The target was a bacterial kinase.

Target sequence: MADTAAPRFVPVADHALLVEFGTVIDDAVTDRVHALDRTLAAAPFAGLRETVPAFVNLLIDFDPLATDHATVEAAVRDRLARPAIAARPAATHVVEVCYDAELAPDLGAVAEQTGLTTDGVIAAHLSGRYRVGMFGFAPGYAYMSGTPAEIRLPRKTAPVRGVPAGQVIIAGAQCIVTTLEMPAGWWRIGRSPTRILRDDPDRPFLFDAGDIVTMRRIDRAAYDRAMAAHHG

Starting nanobody, numbered sequentially along its chain: QVQLQESGGGLVQAGGSLRLSCAASGSTFGLSSRGWYRQAPGKQRELVAVIFGGNTSYADSVKGRFTISRDNAKNTVYLQMDSLRPEDTAVYYCNAWRYGYSPRSYWGQGTQVTVSS

Structure prediction before any mutation:
């Protein structure tokens, strides 16, 4: 489907409307989702309760006692016809990473399979300019793009269990810093003490979609000191 | 809007047990994780337990003593708290997370748990 095609409107139950901009994940399609989301935030219609953006669609939750699917669809078409509201400027974050071997179980394997030294893998990873794309099922679990080409490998054939929080993992063009202990099938190349899950209920996550992340290497002493401070 | 309501808090002696419940209502589709946080007097709110997909995760301080579970039919999560200690005294907040490009976090009002020595 062409990126500029009119969206498809799909009623969901009596209280939601799905606005579908595409069927294949694509940055231009995702930009359209976010543009509609911003416009609805700035110019809500009567009965709007919440919007839930995804890769290629926006789910609109509404009060079925105040409005209906047809009225909501008309309101959405009106907002789509307005000039797009500019995205707010992306924030930039520095994520500290320790690459010591006991914190980076797959670093050697990545070096071997890419034909680099371990220092070469680290240098490549540090050179990346990562963009936060989507958040997964775990809180704050941000899929970032921008992993340098020389360290891109397909994900592992089987996941490893018990991957701790703060693990820096890569696969393909993507990088994640994990937020909770979970299984993962990506290459574990470092650990970060950076707190992605925050204690602030108004801002519970460090990252927003579209933010830019760069990596800074820290030594083991700095890593241990930062981790000890999390419990203070 | 998602509304979360905690219940089950109270006063209990050290070594005792409590079970907290958190019922979700409102627009609950797309909630990918449910969790419990706690805030002790003078301290920051901290993650206690979270359930997401088929996975659970616990703070080190509660592993082996606390169990999170969920009943999808009732839109309710539970925190079974066993072998309670005075340092578990806090207001416990339930939390829900909706994944995506603009993720949402929802909070309950909190329920007090007090563990006497």
């Amino acid at each position: 489907m062409a990126d500029t095609a009119a969206p498809r409107f799909v009623p969901v139950a009596d209280h939601a409307l799905l606005v579908e901009f595409g069927t294949v994940i694509d940055d231009a399609v995702t930009d359209r989702v976010h543009a509609l989301d911003r416009t609805l935030a700035a110019a809500p219609f009567a009965g709007l309760r919440e919007t839930v953006p995804a890769f290629v669609n926006l789910l609109i939750d509404f009060d079925p006692l105040a409005t209906d699917h047809a009225t909501v669809e008309a309101a959405v078409r009106d907002r789509l016809a307005r000039p797009a509201i500019a995205a707010r400027p992306a924030a930039t974050h520095v994520v500290e990473v320790c690459y010591d071997a006991e914190l980076a179980p797959d670093l050697g394997a990545v070096a071997e399979q890419t034909g680099l030294t371990t220092d070469g893998v680290i240098a490549a990873h540090l050179s990346g300019r990562y963009r936060v794309g989507m958040f997964g099922f775990a809180p704050g679990y941000a899929y970032m793009s921008g992993t340098p080409a020389e360290i891109r490998l397909p994900r592992k054939t089987a996941p490893v269990r018990g991957v701790p929080a703060g693990q820096v993992i890569i696969a393909g063009a993507q990088c994640i810093v994990t937020t909770l202990e979970m299984p993962a099938g990506w290459w574990r190349i470092g650990r970060s003490p950076t707190r992605i899950l925050r204690d602030d209920p108004d801002r519970p996550f460090l990252f927003d979609a579209g933010d830019i992340v760069t990596m800074r290497r820290i030594d083991r002493a700095a890593y241990d000191r930062a981790m000890a401070a999390h419990h203070g | 809007q998602v509304q979360l309501q905690e219940s089950g808090g109270g006063l209990v002696q050290a070594g005792g047990s409590l079970r907290l419940s958190c019922a979700a209502s409102g627009s609950t589709f797309g909630l990918s994780s449910r969790g419990w946080y706690r805030q002790a007097p003078g301290k920051q709110r901290e993650l206690v337990a979270v359930i997401f997909g088929g996975n659970t995760s616990y703070a080190d301080s509660v592993k082996g003593r606390f169990t999170i579970s969920r009943d999808n039919a009732k839109n309710t999560v539970y925190l079974q708290m066993d072998s309670l200690r005075p340092e578990d005294t806090a207001v416990y907040y339930c939390n829900a997370w909706r994944y995506g490009y603009s993720p949402r976090s929802y909070w309950g009002q909190g329920t007090q748990v007090t563990v006497s020595s």

Every structure and effect reported here rests on a computed prediction of the interface, not on measurement.

The first step was p.Trp97Ile + p.Tyr101Leu in the binder's CDR3, and its predicted binding was likely equal to that of the starting template. Trp97 had hydrogen-bonded to the backbone of target Gly136, Phe137 and Ala138; isoleucine, with no polar group, only lay against target Pro139 and Phe205. Leu101 kept the tyrosine's contacts with target His34 and Pro53, gave up others and reached Asp37 and Ala209. The pose shifted, so new contacts may have offset the losses. The starting design remained the template.

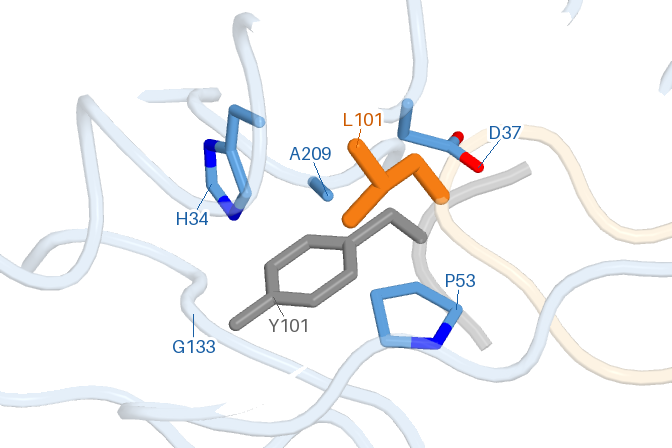
The p.Tyr101Leu site, with the old binder laid onto the new pose, the old side chain gray, the new one orange, and target His34, Asp37, Pro53 and Ala209 blue. Each close-up shows one of several predicted models, with close polar atoms joined by dashes; the text goes by what most predictions agree on, which may be fewer bonds.

Introducing p.Trp97Tyr + p.Ser102Arg into CDR3 produced far tighter predicted binding than the template showed. Tyr97 hydrogen-bonded to the backbone of target Gly136 and Ala138 and rested against Phe137, Ala138, Pro139 and Phe205, much as tryptophan had. Where Ser102 had merely touched target Pro53, arginine added a salt bridge to Asp37 and hydrogen bonds to Thr51. Its long, cationic side chain plausibly suited these polar partners, although neither substitution was tested alone. Both entered the template.

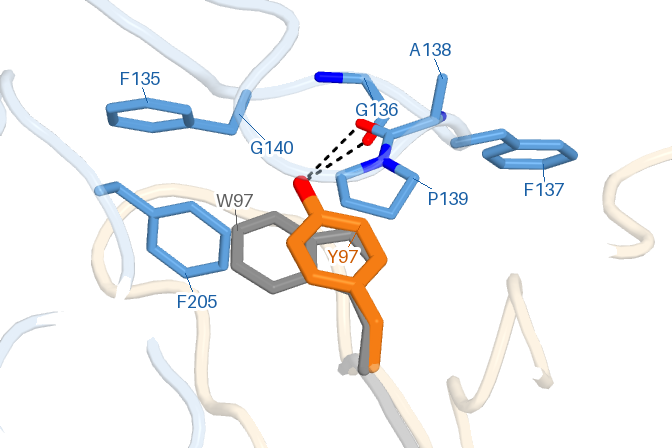
The p.Trp97Tyr site beside target residues Phe135 to Gly140 and Phe205.

Next, p.Tyr97Trp + p.Tyr99Asn kept predicted binding steady. The restored tryptophan met target Pro139 and Phe205 without the tyrosine's hydrogen bonds. Asn99 lay against target Phe135 and Gly136, whereas Tyr99 had covered Met134, Gly136 and Phe137. This tolerance hinted that binder Arg102 mattered in the preceding gain, without proving it. The template was unchanged.

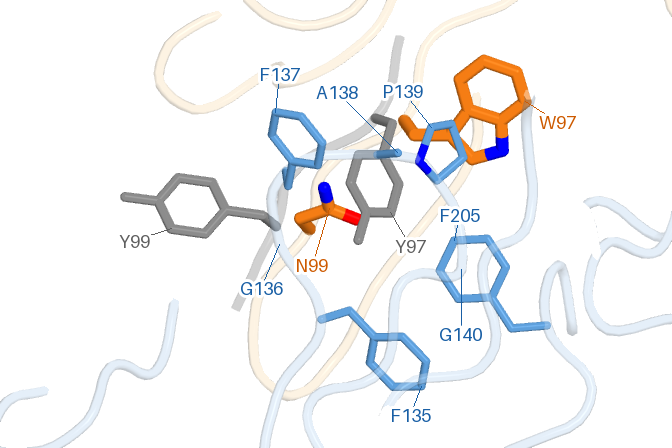
The p.Tyr97Trp + p.Tyr99Asn sites with target residues Phe135 to Gly140 and Phe205.

In the p.Phe52Leu + p.Gly100Ser variant, the modelled association was weaker than in the template. In CDR2, Leu52 retained target Ala138 and Met182 but exchanged Leu180 for Phe137. In CDR3, Ser100 touched target Pro53 and lacked the glycine's main-chain hydrogen bond to Phe135, while binder Tyr97 lost its bond to target Ala138. Either the smaller hydrophobic surface or a disturbed loop could have been responsible, and the pair was dropped.

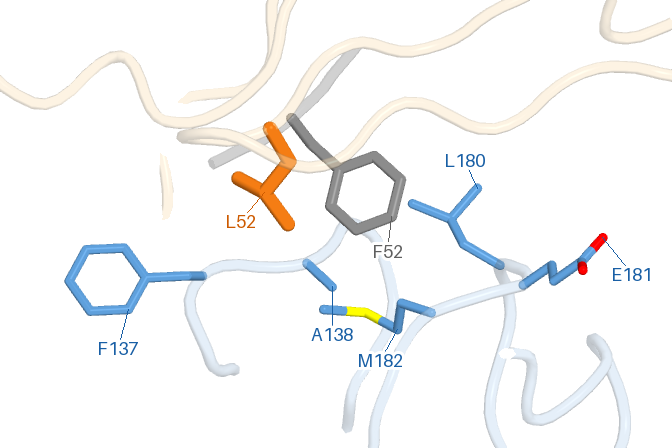
The p.Phe52Leu site with target Phe137, Ala138, Leu180 and Met182.

For p.Val50Leu in CDR2, the prediction was impaired binding. Valine and leucine both leaned on target Leu180, so the contacts did not explain the decline. The compact, β-branched valine may simply have fitted the space better, and it stayed in the template.

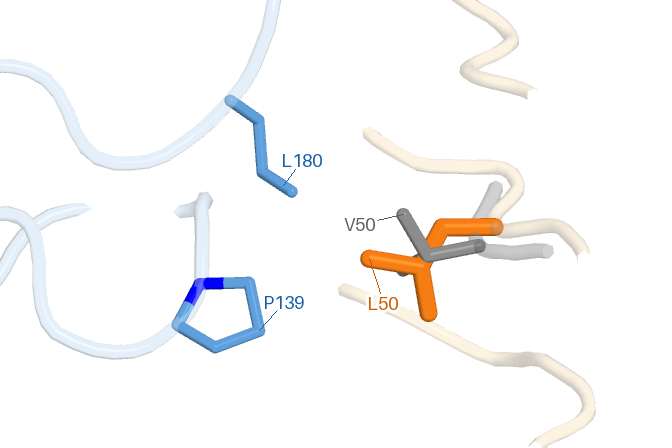
The p.Val50Leu site with target Pro139 and Leu180.

The computed affinity of p.Tyr101Lys for the target was likely far worse than that of the template. The CDR3 tyrosine had nestled among target His34, Pro53, Ala54, Phe55 and Met134, whereas lysine only grazed His34, Pro53 and Ala209. Binder Asn55 also parted from target Pro183, and binder Tyr97 lost its hydrogen bond to target Ala138. A flexible, charged chain was presumably a poor match for this largely nonpolar patch, where leucine had been tolerated as part of a pair. Tyr101 was retained.

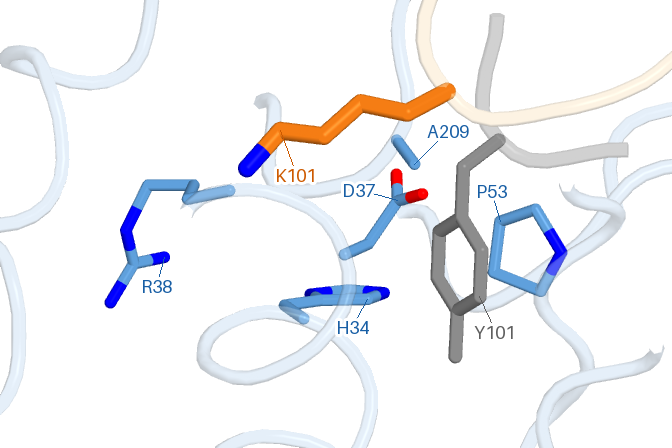
The p.Tyr101Lys site, with the old binder laid onto the new pose, near target His34, Asp37, Arg38, Pro53 and Ala209.

Placing p.Ser105Phe in CDR3 produced tighter predicted binding relative to the template. Serine had reached only target Pro204, but the phenyl ring also engaged Pro139, Leu197 and Phe205. In the binder framework, Arg45 gained a contact with target Pro201, and Trp107 a hydrogen bond to that proline's backbone. Burial of a hydrophobic cluster that serine was too small to cover was the likeliest explanation. Phe105 joined the template.

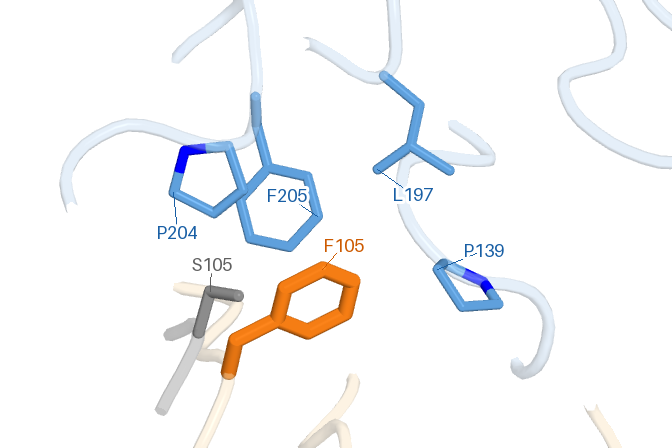
The p.Ser105Phe site with target Pro139, Leu197, Pro204 and Phe205.

On this template, p.Tyr97Ser + p.Tyr106Trp lowered predicted binding. Neither new CDR3 residue held a lasting contact with the target. Ser97 forfeited the ring packing and hydrogen bonds along the target loop from Gly136 to Pro139, and Trp106 lacked the tyrosine's hydrogen bond to target Glu50. Binder Gln1 and Ser27 also lost hydrogen bonds, although CDR2 gained some packing. The cost could not be divided between the substitutions, and neither was kept.

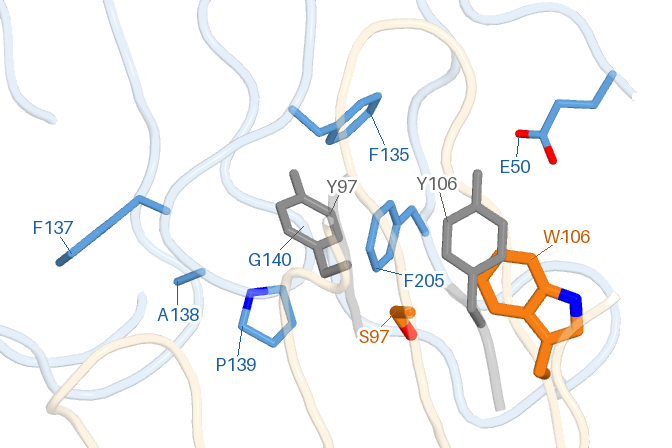
The p.Tyr97Ser + p.Tyr106Trp sites with target Glu50, Phe137, Ala138, Pro139 and Phe205.

In the p.Ser33Ala variant, the modelled association was about as strong as in the template. Both versions of this CDR1 residue sat against target Pro139, which suggested that a small side chain sufficed and the hydroxyl added little. The template kept serine.

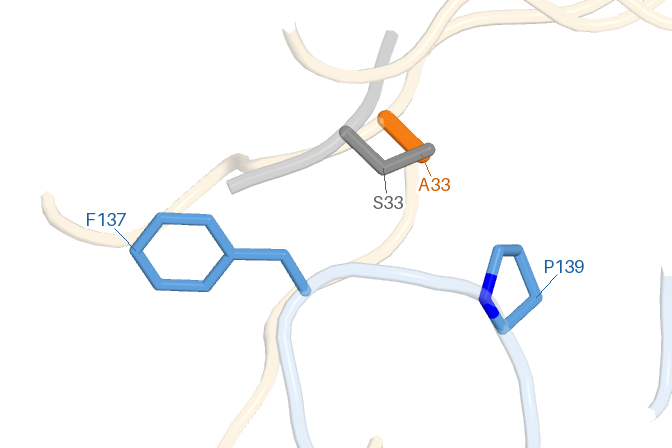
The p.Ser33Ala site with target Phe137 and Pro139.

For p.Asn55Tyr + p.Tyr99Gly, the prediction was essentially unaltered binding. Tyr55 in CDR2 touched target Pro183, just as asparagine had. Gly99 only brushed target Phe135 and Gly136, giving up the tyrosine's packing against Met134, Gly136 and Phe137. Unless one change masked the other, that ring contributed less than its contacts implied. The template stood.

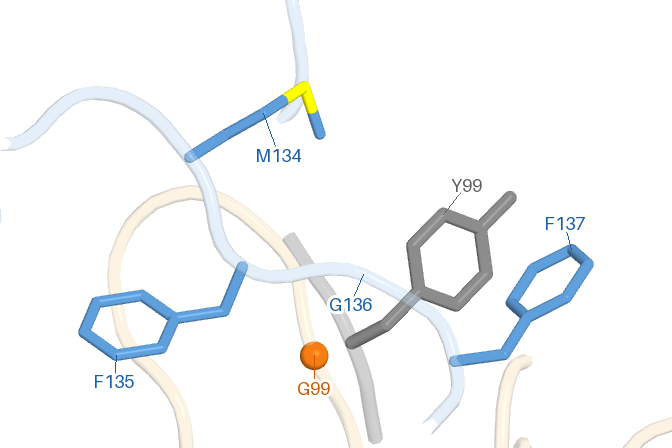
The p.Tyr99Gly site with target residues Met134 to Phe137.

The computed affinity of p.Phe105Glu was likely worse than that of the template. Glutamate still met target Pro204 and Phe205 but no longer Pro139 or Leu197, and binder Arg45 and Trp107 both lost hold of target Pro201. A carboxylate is costly to strip of water beside nonpolar residues, so the result supported a hydrophobic role for this position. Phe105 remained.

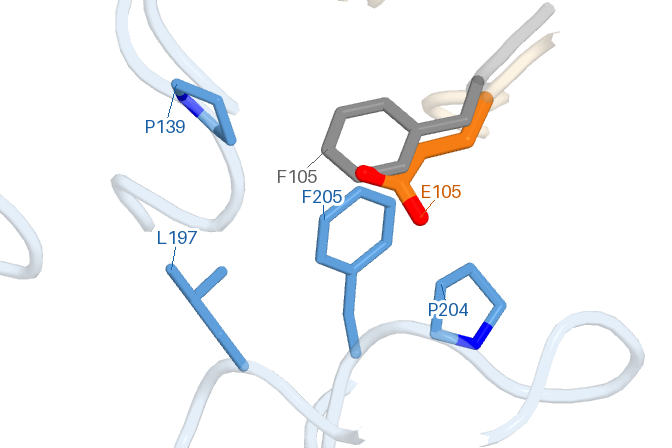
The p.Phe105Glu site with target Pro139, Leu197, Pro204 and Phe205.

Compared with the template, p.Gly100Ala in CDR3 produced far looser predicted binding. The main-chain hydrogen bond to target Phe135 disappeared, leaving alanine in glancing contact with Pro53 and Phe135, and binder Arg102 lost its hydrogen bonds to target Thr51. The earlier serine variant had lacked the same main-chain bond. The loop therefore seemed to need either the close approach or the backbone angles that glycine allows, and Gly100 was kept.

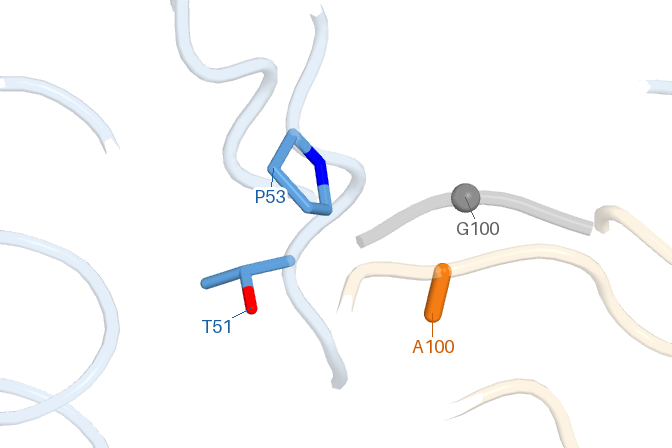
The p.Gly100Ala site, with the old binder laid onto the new pose, near target Thr51 and Pro53.

In the following step, p.Ser33Ala + p.Asn55Tyr held predicted binding steady. Ala33 lay against target Pro139 and Tyr55 against target Pro183, as their predecessors had. Neither found a new partner, consistent with their earlier appearances, and neither was carried forward.

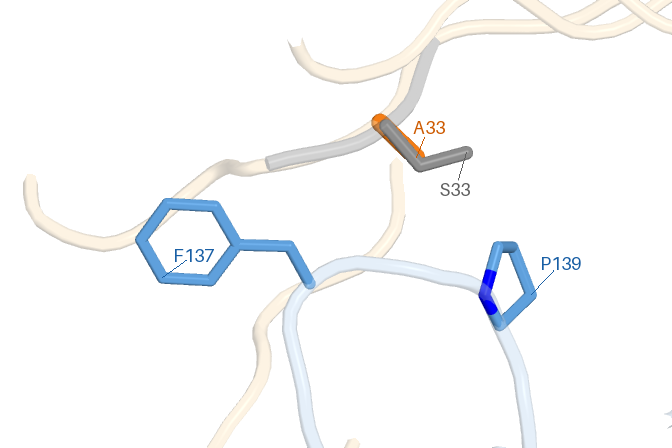
The p.Ser33Ala site in the paired variant, with target Phe137 and Pro139.

In the p.Asn55Tyr + p.Tyr99Pro variant, the association was predicted to be about as strong as in the template. Tyr55 again met target Pro183, while Pro99 preserved contact with target Gly136 and Phe137 but not Met134. Binder Val50 gained target Pro139, and binder Arg98 lost its salt bridge to target Glu50. Position 99 had thus accepted asparagine, glycine and proline, always within paired substitutions, and appeared permissive. The template was left as it was.

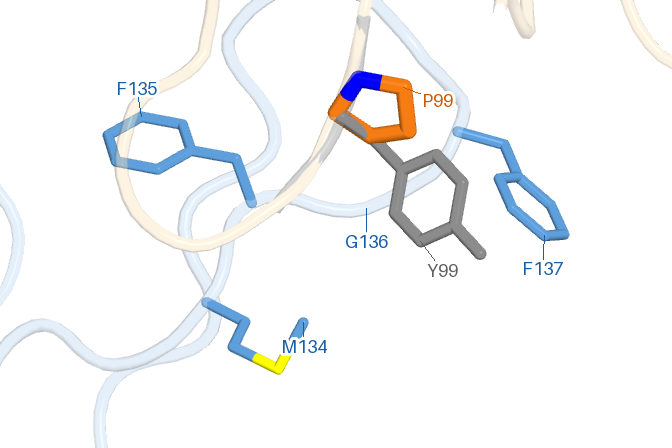
The p.Tyr99Pro site with target residues Met134 to Phe137.

The best design overall carried p.Trp97Tyr + p.Ser102Arg + p.Ser105Phe. It was predicted to bind far better than the starting nanobody, and its interface was modelled with confidence.

Final sequence: QVQLQESGGGLVQAGGSLRLSCAASGSTFGLSSRGWYRQAPGKQRELVAVIFGGNTSYADSVKGRFTISRDNAKNTVYLQMDSLRPEDTAVYYCNAYRYGYRPRFYWGQGTQVTVSS

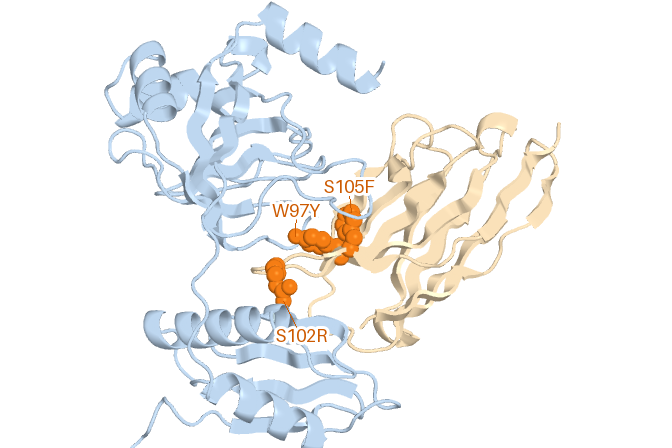
The whole final complex, with the target pale blue, the binder pale orange, and the side chains from p.Trp97Tyr + p.Ser102Arg + p.Ser105Phe as orange spheres.

Against this target, the predictions favored an interface carried chiefly by CDR3. Single substitutions gave the clearest preferences: glycine at binder position 100 for the backbone bond to target Phe135, a large, uncharged side chain such as tyrosine at 101 beside target His34 and Pro53, and a hydrophobic ring at 105 against target Pro139, Leu197, Pro204 and Phe205. Paired substitutions suggested, less firmly, a bulky residue at 97 along the target loop around Pro139, arginine at 102 facing target Asp37 and Thr51, and tyrosine at 106 beside target Glu50. In CDR2, valine was preferred to leucine at 50, and Phe52 was the safer choice near target Leu180, while binder positions 33, 55 and 99 tolerated the replacements tried. The predictions argued against adding even a small side chain at 100, placing lysine at 101 or glutamate at 105, and shrinking residue 97 to serine while replacing Tyr106.